The target is a MaoC/PaaZ C-terminal domain-containing protein from Bacillaceae.

Target sequence: MSPTSMISHRLIFSKQDIRDYAEVSGDFNPIHLSEKDAKRMGFKACLVHGMLVMGRIGAVCRAQLGIEAFIKDYDIRFQAPVYVESPYELELEMEGHELSFHLYSKAGSSVIKGKTKINTSRMEDHHEW

Starting antibody Fv, with heavy (HC) and light (LC) chains each numbered sequentially: VH: QVQLVQSGGGLVKPGGSLRLSCAASGFDFSRAGMSWIRQAPGKGLEWVSDIWSSGTFKEYADFVKGRLTISRDNVKNSMYLHMNSLRVEDTAVYYCARIPDYYYVWGQGTLVTVSA VL: EIVMTQSPGTLSLSPGETATLSCRASQMIFDDDVAWYQQRRGQAPRLLIYGASNRATDTPDRFRGSGSGTDFILTISRLEPEDFAVYYCQYNFGTTYTFGQGTKLEIK

Modelled complex:
Amino acid sequence: MSPTSMISHRLIFSKQDIRDYAEVSGDFNPIHLSEKDAKRMGFKACLVHGMLVMGRIGAVCRAQLGIEAFIKDYDIRFQAPVYVESPYELELEMEGHELSFHLYSKAGSSVIKGKTKINTSRMEDHHEW
Amino acid sequence: QVQLVQSGGGLVKPGGSLRLSCAASGFDFSRAGMSWIRQAPGKGLEWVSDIWSSGTFKEYADFVKGRLTISRDNVKNSMYLHMNSLRVEDTAVYYCARIPDYYYVWGQGTLVTVSA
Amino acid sequence: EIVMTQSPGTLSLSPGETATLSCRASQMIFDDDVAWYQQRRGQAPRLLIYGASNRATDTPDRFRGSGSGTDFILTISRLEPEDFAVYYCQYNFGTTYTFGQGTKLEIK
């Protein structure tokens, strides 16, 4: 049995990423697209769409670990907003059939934490980390 | 009680090297981003470098890239600034600081003097 | 990038007077991200005010922070000799943390 795997990955969501996602998803809520409106609503900057954050985490899982995430049996908590143009550190840890993920701010504060189960048949197909 | 205790400064000639140390206590150092900030004599505060909690990601001000490097040891709860190829204009008090959600917590400062 | 601009550069006053120090952000920011520090000669900066208006534990009540948006003010009433120091405002959000250039409060 392979030991657990641990990966750190830098995440930043650009303004262009947000515009592209809004067009594809149809979610043009100004909290994501207008800094004036986001700040008036009490946020420090524009917020990244929650589903875009999940999609990016899934893409990192596929690219770096060779696994499909968020298929079933997952729990995710957004403990703070993910801000557009702000850097974050994603930590991924596989332990058996379970993937744990954490997103941290530069200060070290937890922004997202969660777990998901993964299909074990994909583990044998993973590539060197 | 959060504390940052610094050491490692001194007098060095141009082209010389020093290592500054910052020992942390009173908080979970392994979950905190850390920073170096300096202040030349009679001047204001100038950001030097940041290091993320894991130590994997680091940022540097443009003036220090390639000469000063930041590192951390999360087992010893310590952060370091490795200073090489020092110039007279690097003369300053160097502060370590915990990167905040709200405000910095500062070490006491370490004087580095670069003089022929 | 946010630039914090302090004024005046130097303020000359006598003990007992009231000092008003200004800090202007280059764009609208949250007051949660604004702090004020005092630096006495030969000492490290010391936190006075966080979140634009909240006094740190050991900050005397003669220090008052106010303001929002782009304009932030530190007011020091009934100046005492130890208050003559350099004061910095700071914005601490995003990828870099930005300090104002400082206001020196000196004895007239």

All structures and outcomes here are computed, and none has been measured in an experiment.

The first variant, HC Trp52Gln, is predicted to destabilize the complex severely. In the parent, this CDR-H2 tryptophan lies against target Pro87, Tyr88, Glu89, Ser105 and Lys106. With glutamine, the calculation finds no reliable binding arrangement. A flexible amide probably cannot replace the broad ring that covers this patch.

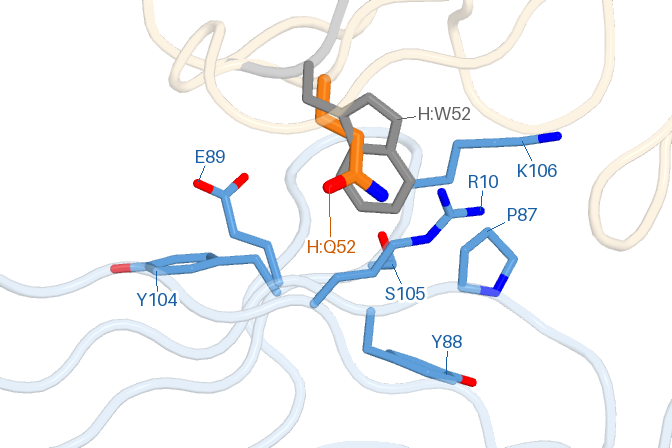
HC Trp52Gln near target Pro87, Tyr88, Glu89 and Lys106, with the old side chain gray, the new one orange and target residues blue. These views use one predicted model apiece and draw its polar contacts as dashes; the discussion ignores those that don't recur across predictions.

HC Ile99Asp is strongly disfavored by the calculation. The isoleucine, in CDR-H3, rests on target Lys106 and Ala107, while the aspartate variant has no dependable pose. A carboxylate might seem a good partner for lysine, but HC Asp50 and Glu59 already pair with that charge. The swap likely trades useful nonpolar contact for an acid that is costly to bury.

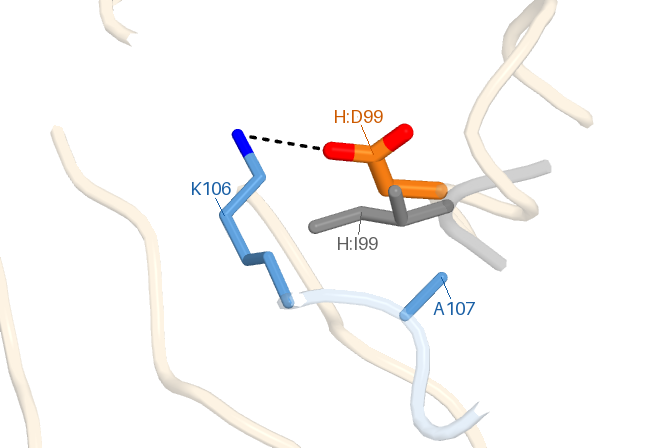
HC Ile99Asp with target Lys106 and Ala107.

For HC Ser54Arg, the predicted effect is negative. The CDR-H2 serine donates a hydrogen bond to target Glu89. Arginine instead lies along Glu89 and reaches a salt bridge with target Glu91, while the backbone hydrogen bond between HC Gly33 and target Ala107 disappears. The new charge pair apparently does not repay the loss of these short, well-aligned bonds.

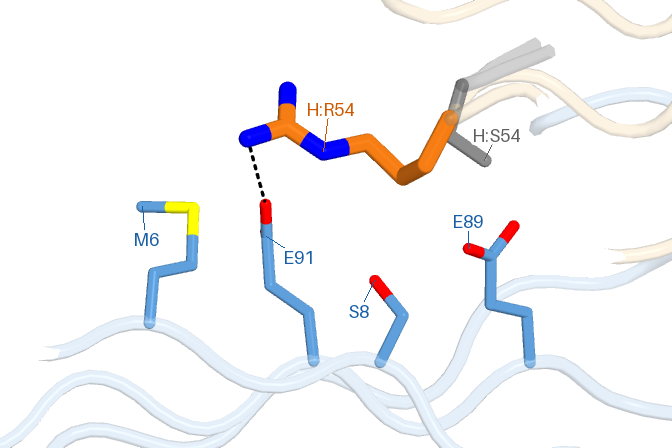
HC Ser54Arg with target Met6, Ser8, Glu89 and Glu91.

LC Phe30Ile is predicted to stabilize the complex. In CDR-L1, phenylalanine contacts target Gly42, Phe43 and Lys44, and isoleucine shifts that contact to Lys44 and Ala45. A compact, branched hydrocarbon may fit this target loop more comfortably than a flat ring, although the contacts alone do not settle the reason. This variant becomes the parent.

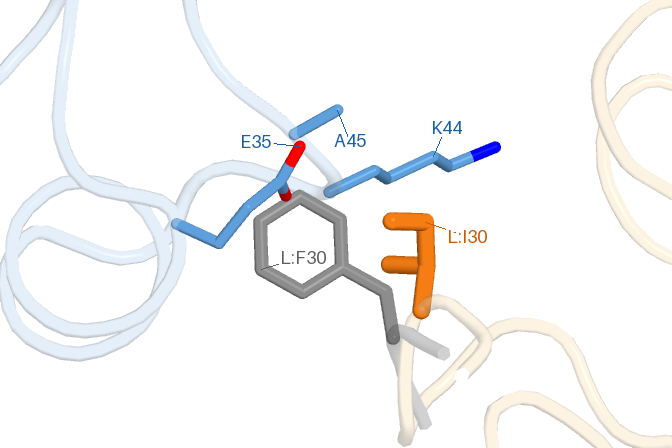
LC Phe30Ile with target Glu35, Lys44 and Ala45, the old binder superimposed on the new pose.

The predicted effect of HC Phe57Val is strongly negative. This CDR-H2 ring spans target Ser8, His9 and Arg10 on one strand and Glu89 on another. With valine, the model cannot place the antibody with confidence. The shorter side chain presumably lacks the reach to cover both strands.

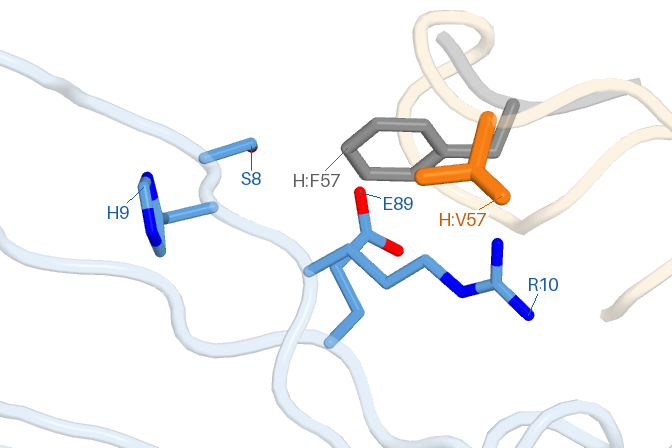
HC Phe57Val with target Ser8, His9, Arg10 and Glu89.

HC Ile99Ala is disfavored by the calculation. Where isoleucine meets target Lys106 and Ala107, alanine only grazes Ala107. HC Trp52 also loses target Ser105, and the light chain rearranges: LC Ile30 and Phe93 leave target Lys44, LC Asp31 takes up contact with it, and Ile30 reaches target Glu35. Alongside the more damaging aspartate, this suggests that position 99 needs both nonpolar character and bulk.

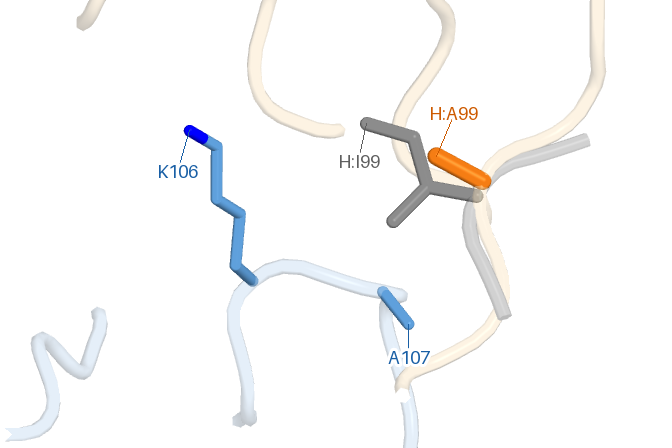
HC Ile99Ala with target Lys106 and Ala107.

HC Ser53Thr is predicted to destabilize the complex. The CDR-H2 serine is at the edge of contact with target Glu89, and threonine forms a hydrogen bond to it. However, LC Phe93 moves off target Lys44 and Ala45 and onto Ser86. The added methyl group may nudge the whole pose, so that a local gain costs packing elsewhere.

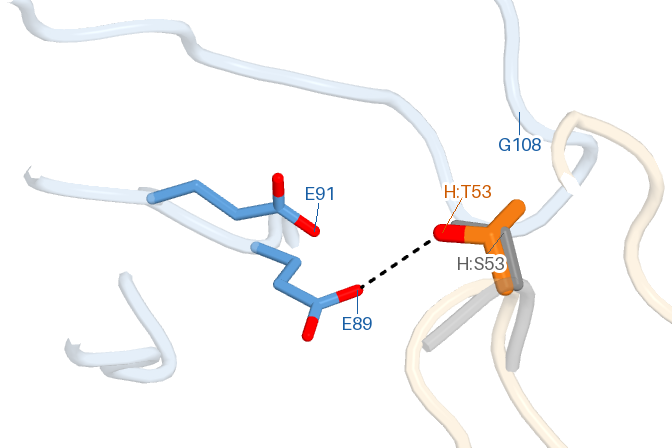
HC Ser53Thr with target Glu89, Glu91 and Gly108.

With HC Thr56Lys, the predicted effect is about neutral. Threonine only skims target Ser8 and Glu89, while lysine settles against Ser8 without forming a salt bridge. LC Met28 gains a backbone hydrogen bond to target Lys39, and LC Ile30 meets target Phe43, with no net benefit. This CDR-H2 position seems peripheral enough to accept a long, charged side chain. The parent keeps its threonine.

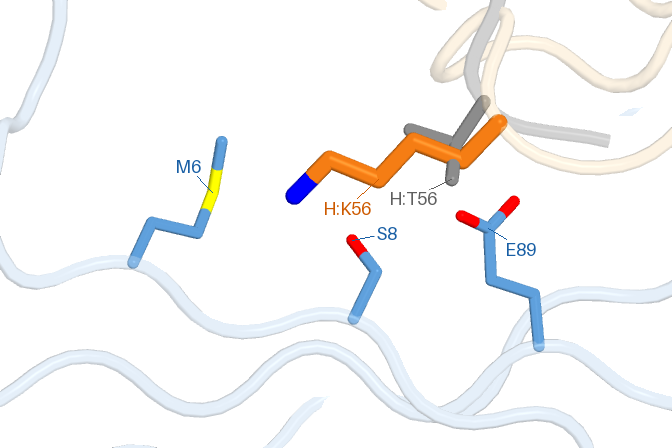
HC Thr56Lys with target Met6, Ser8 and Glu89.

The calculation disfavors HC Phe57Leu. Leucine retains the ring's contacts with target Arg10 and Glu89 but gives up Ser8 and His9. It does less harm than valine does in the same parent, consistent with a site that rewards reach and flat surface as well as hydrophobicity.

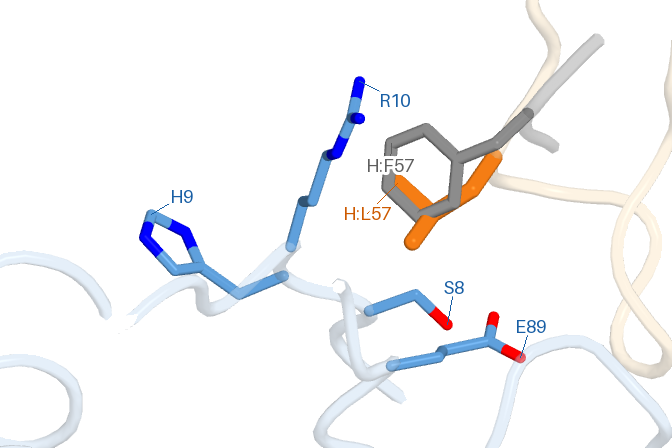
HC Phe57Leu with target Ser8, His9, Arg10 and Glu89.

For LC Asp31Ser, the predicted effect is positive. The CDR-L1 aspartate lies against target Lys39 and forms a salt bridge with it, whereas serine makes only a glancing contact with target Lys44. Elsewhere, HC Asp101 gains contact with target Ala107, and LC Phe93 moves from target Lys44 and Ala45 to Glu85 and Ser86. Exposed salt bridges are often worth little, and removing one acid from the run of LC Asp31, Asp32 and Asp33 may ease repulsion within the loop. The swap joins LC Ile30 in the parent.

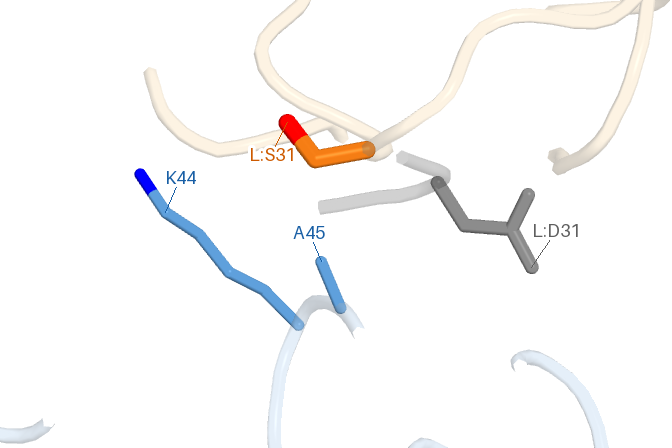
LC Asp31Ser with target Lys44 and Ala45, the old binder overlaid on the new pose.

LC Asp32Glu leaves the predicted stability essentially unchanged and is not carried forward. Aspartate pairs with target Lys39, and the longer glutamate pairs with target Lys44 instead. LC Met28 now engages Lys39 and LC Ile30 touches target Gly42, while HC Asp101 and LC Phe93 lose the contacts they gained with the previous swap. With flexible lysines nearby, either acid can apparently find a partner.

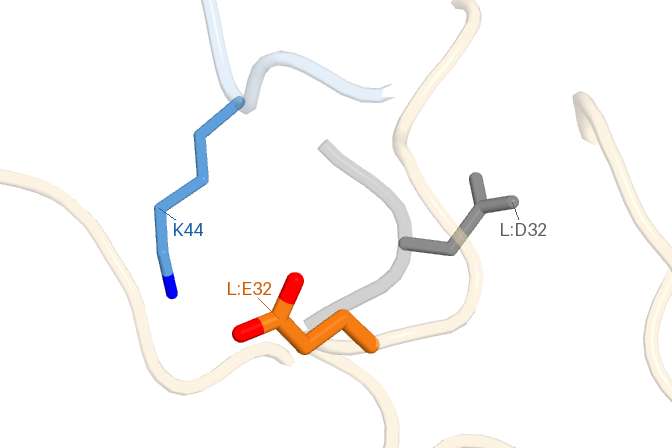
LC Asp32Glu with target Lys44, the old binder superimposed on the new pose.

LC Ile30Thr is predicted to destabilize the complex. In the current parent, isoleucine sits against target Glu85, while threonine only brushes target Phe43 and Lys44. LC Phe93 leaves target Glu85 and Ser86, and HC Asp101 leaves Ala107. New contacts from LC Met28 to target Lys39, and from LC Asp33 and Phe93 to Lys44, do not compensate. Threonine keeps the branching but is smaller and more polar, so the useful feature is probably a hydrocarbon of moderate size.

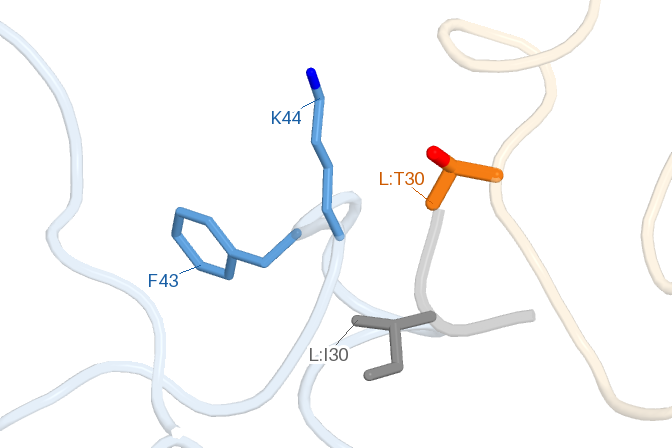
LC Ile30Thr with target Phe43 and Lys44, the old binder overlaid on the new pose.

The calculation is roughly indifferent to HC Trp52Phe. Phenylalanine preserves the contacts with target Pro87, Tyr88, Glu89 and Lys106, losing only Ser105. In the light chain, Ile30 reaches target Glu35, Ser31 hydrogen bonds to the backbone of target Lys44, and Phe93 exchanges target Glu85 for Lys44. Given the result with glutamine, an aromatic face seems to be what matters, and the indole itself is dispensable. Tryptophan stays in the parent.

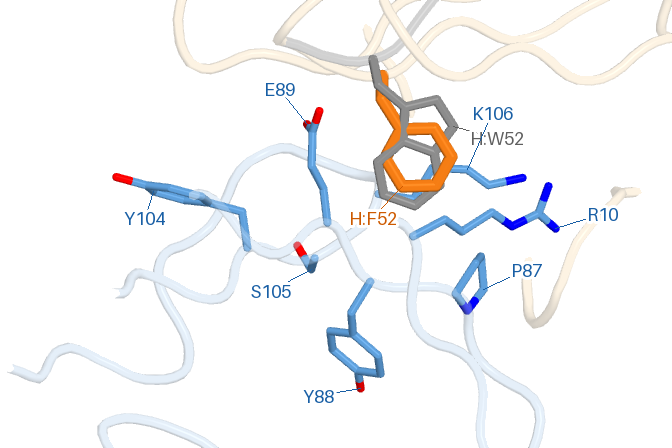
HC Trp52Phe with target Arg10, Pro87, Tyr88, Glu89, Tyr104, Ser105 and Lys106.

HC Pro100Gly is favored by the calculation. Neither residue makes more than marginal contact with target Ala107, and the differences lie with their CDR-H3 neighbors. HC Asp101 gives up packing against Ala107 but gains a backbone hydrogen bond to target Lys44 and a hydrogen bond to target Ser105. HC Tyr102 also comes to rest on Lys44. Removing the proline ring plausibly frees the backbone to put these residues in better positions. The glycine is carried into the parent.

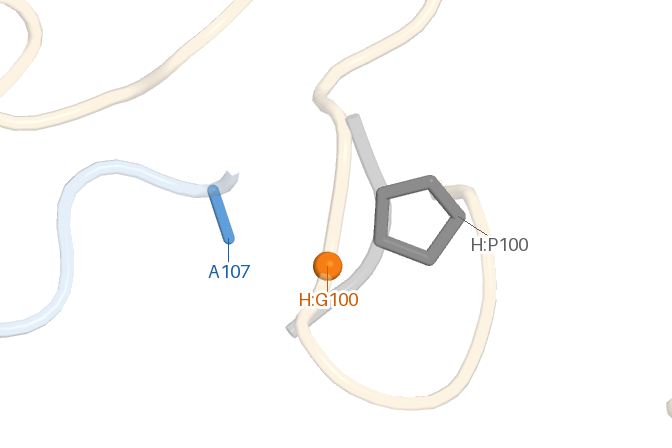
HC Pro100Gly with target Ala107.

The predicted effect of LC Phe93Pro is negative. In this parent, the CDR-L3 phenylalanine bridges target loops, touching Lys44 and Ala45 on one side and Tyr83, Glu85 and Ser86 on the other. Proline keeps only a faint contact with Lys44. CDR-L1 loosens too, as LC Ile30 loses target Lys15 and Glu35 and LC Ser31 loses its hydrogen bond to the Lys44 backbone. The missing ring is a likely cause, although proline's backbone restriction may contribute.

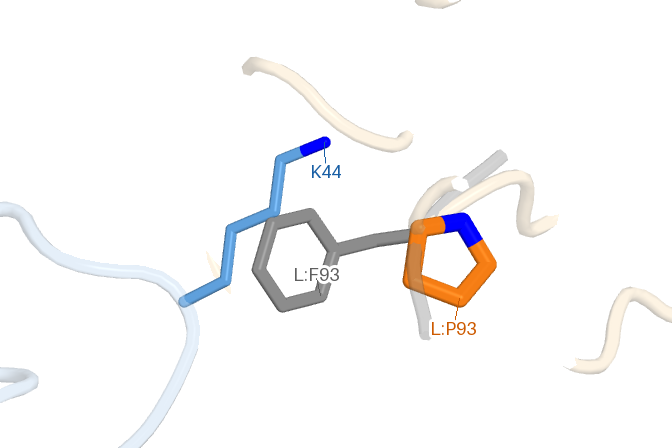
LC Phe93Pro with target Lys44, the old binder superimposed on the new pose.

HC Phe57Val, now made in the parent carrying LC Ser31 and HC Gly100, is again predicted to destabilize the complex, though less severely. Valine loses target Ser8 and His9 and scarcely reaches Arg10 and Glu89. HC Trp52 also loses target Arg10, and LC Ile30 loses target Glu35. A pose survives this time, perhaps because the rest of the interface holds it better, but the preference for phenylalanine remains.

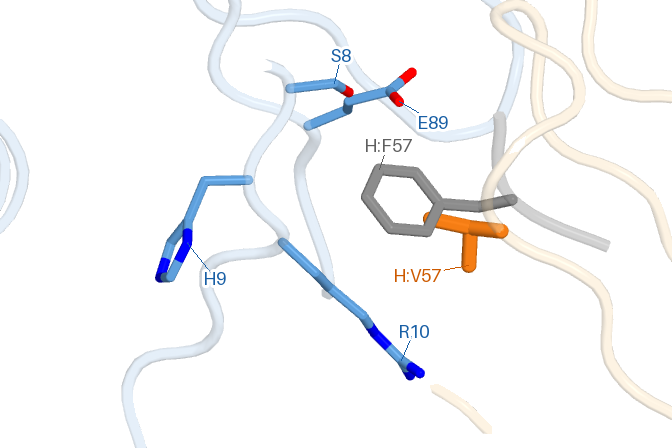
HC Phe57Val with target Ser8, His9, Arg10 and Glu89.

For HC Arg31Lys, the predicted effect is close to neutral. The CDR-H1 arginine forms a salt bridge with target Glu91 and lies against target Tyr104. Lysine does neither and only skims target Ala107 and Gly108, while LC Ile30 loses target Glu35. The arginine's contacts therefore seem to contribute less than their appearance suggests. The parent is retained.

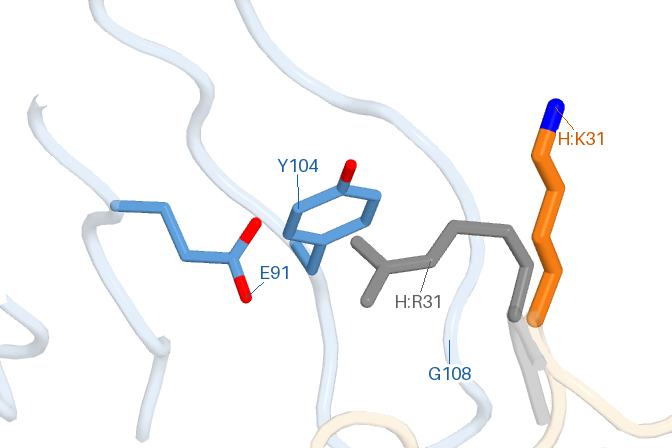
HC Arg31Lys with target Glu91, Tyr104 and Gly108.

The best design overall combines LC Phe30Ile/Asp31Ser with HC Pro100Gly. The calculation favors it over the starting antibody by a large margin and models its interface with confidence.

Final sequence: VH: QVQLVQSGGGLVKPGGSLRLSCAASGFDFSRAGMSWIRQAPGKGLEWVSDIWSSGTFKEYADFVKGRLTISRDNVKNSMYLHMNSLRVEDTAVYYCARIGDYYYVWGQGTLVTVSA VL: EIVMTQSPGTLSLSPGETATLSCRASQMIISDDVAWYQQRRGQAPRLLIYGASNRATDTPDRFRGSGSGTDFILTISRLEPEDFAVYYCQYNFGTTYTFGQGTKLEIK

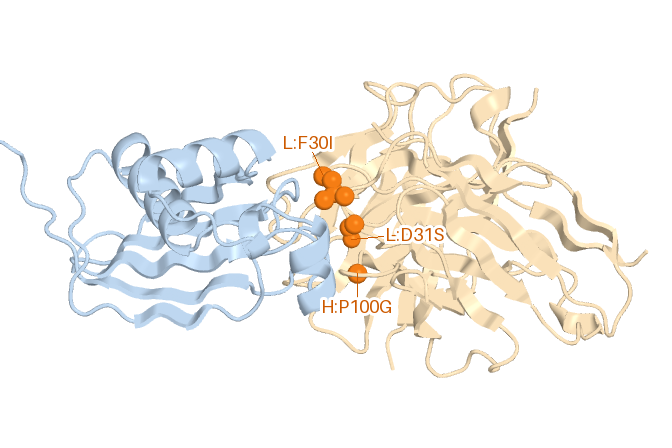
The whole final complex, with the target pale blue, the binder pale orange and the side chains that differ from the start as orange spheres.

The predictions favor a binder anchored by aromatic and nonpolar side chains. HC position 52 needs an aromatic ring, tryptophan or phenylalanine, over target Pro87 to Glu89 and Lys106. HC Phe57 covers target Ser8 to Arg10 and Glu89 better than smaller aliphatic residues do. HC Ile99 supplies nonpolar bulk at target Lys106 and Ala107, and LC Phe93 links the target's Lys44 loop with the loop around Tyr83.

Around these anchors, the calculation prefers isoleucine at LC 30, serine over aspartate at LC 31, serines at HC 53 and 54 beside target Glu89, and glycine at HC 100, which appears to let HC Asp101 and Tyr102 engage target Lys44. The modelled interface also pairs HC Asp50 and Glu59 with target Lys106, HC Glu59 with target Arg10, and LC Asp33 with target Lys44, though no variant tests these residues. HC 31, HC 56 and LC 32 tolerate the swaps tried.

The predictions argue against replacing the anchors with small or polar residues, enlarging the CDR-H2 serines, or putting proline at LC 93. They also caution against choosing a swap just because it adds a salt bridge or hydrogen bond, since a new bond here can come at the expense of the fit elsewhere.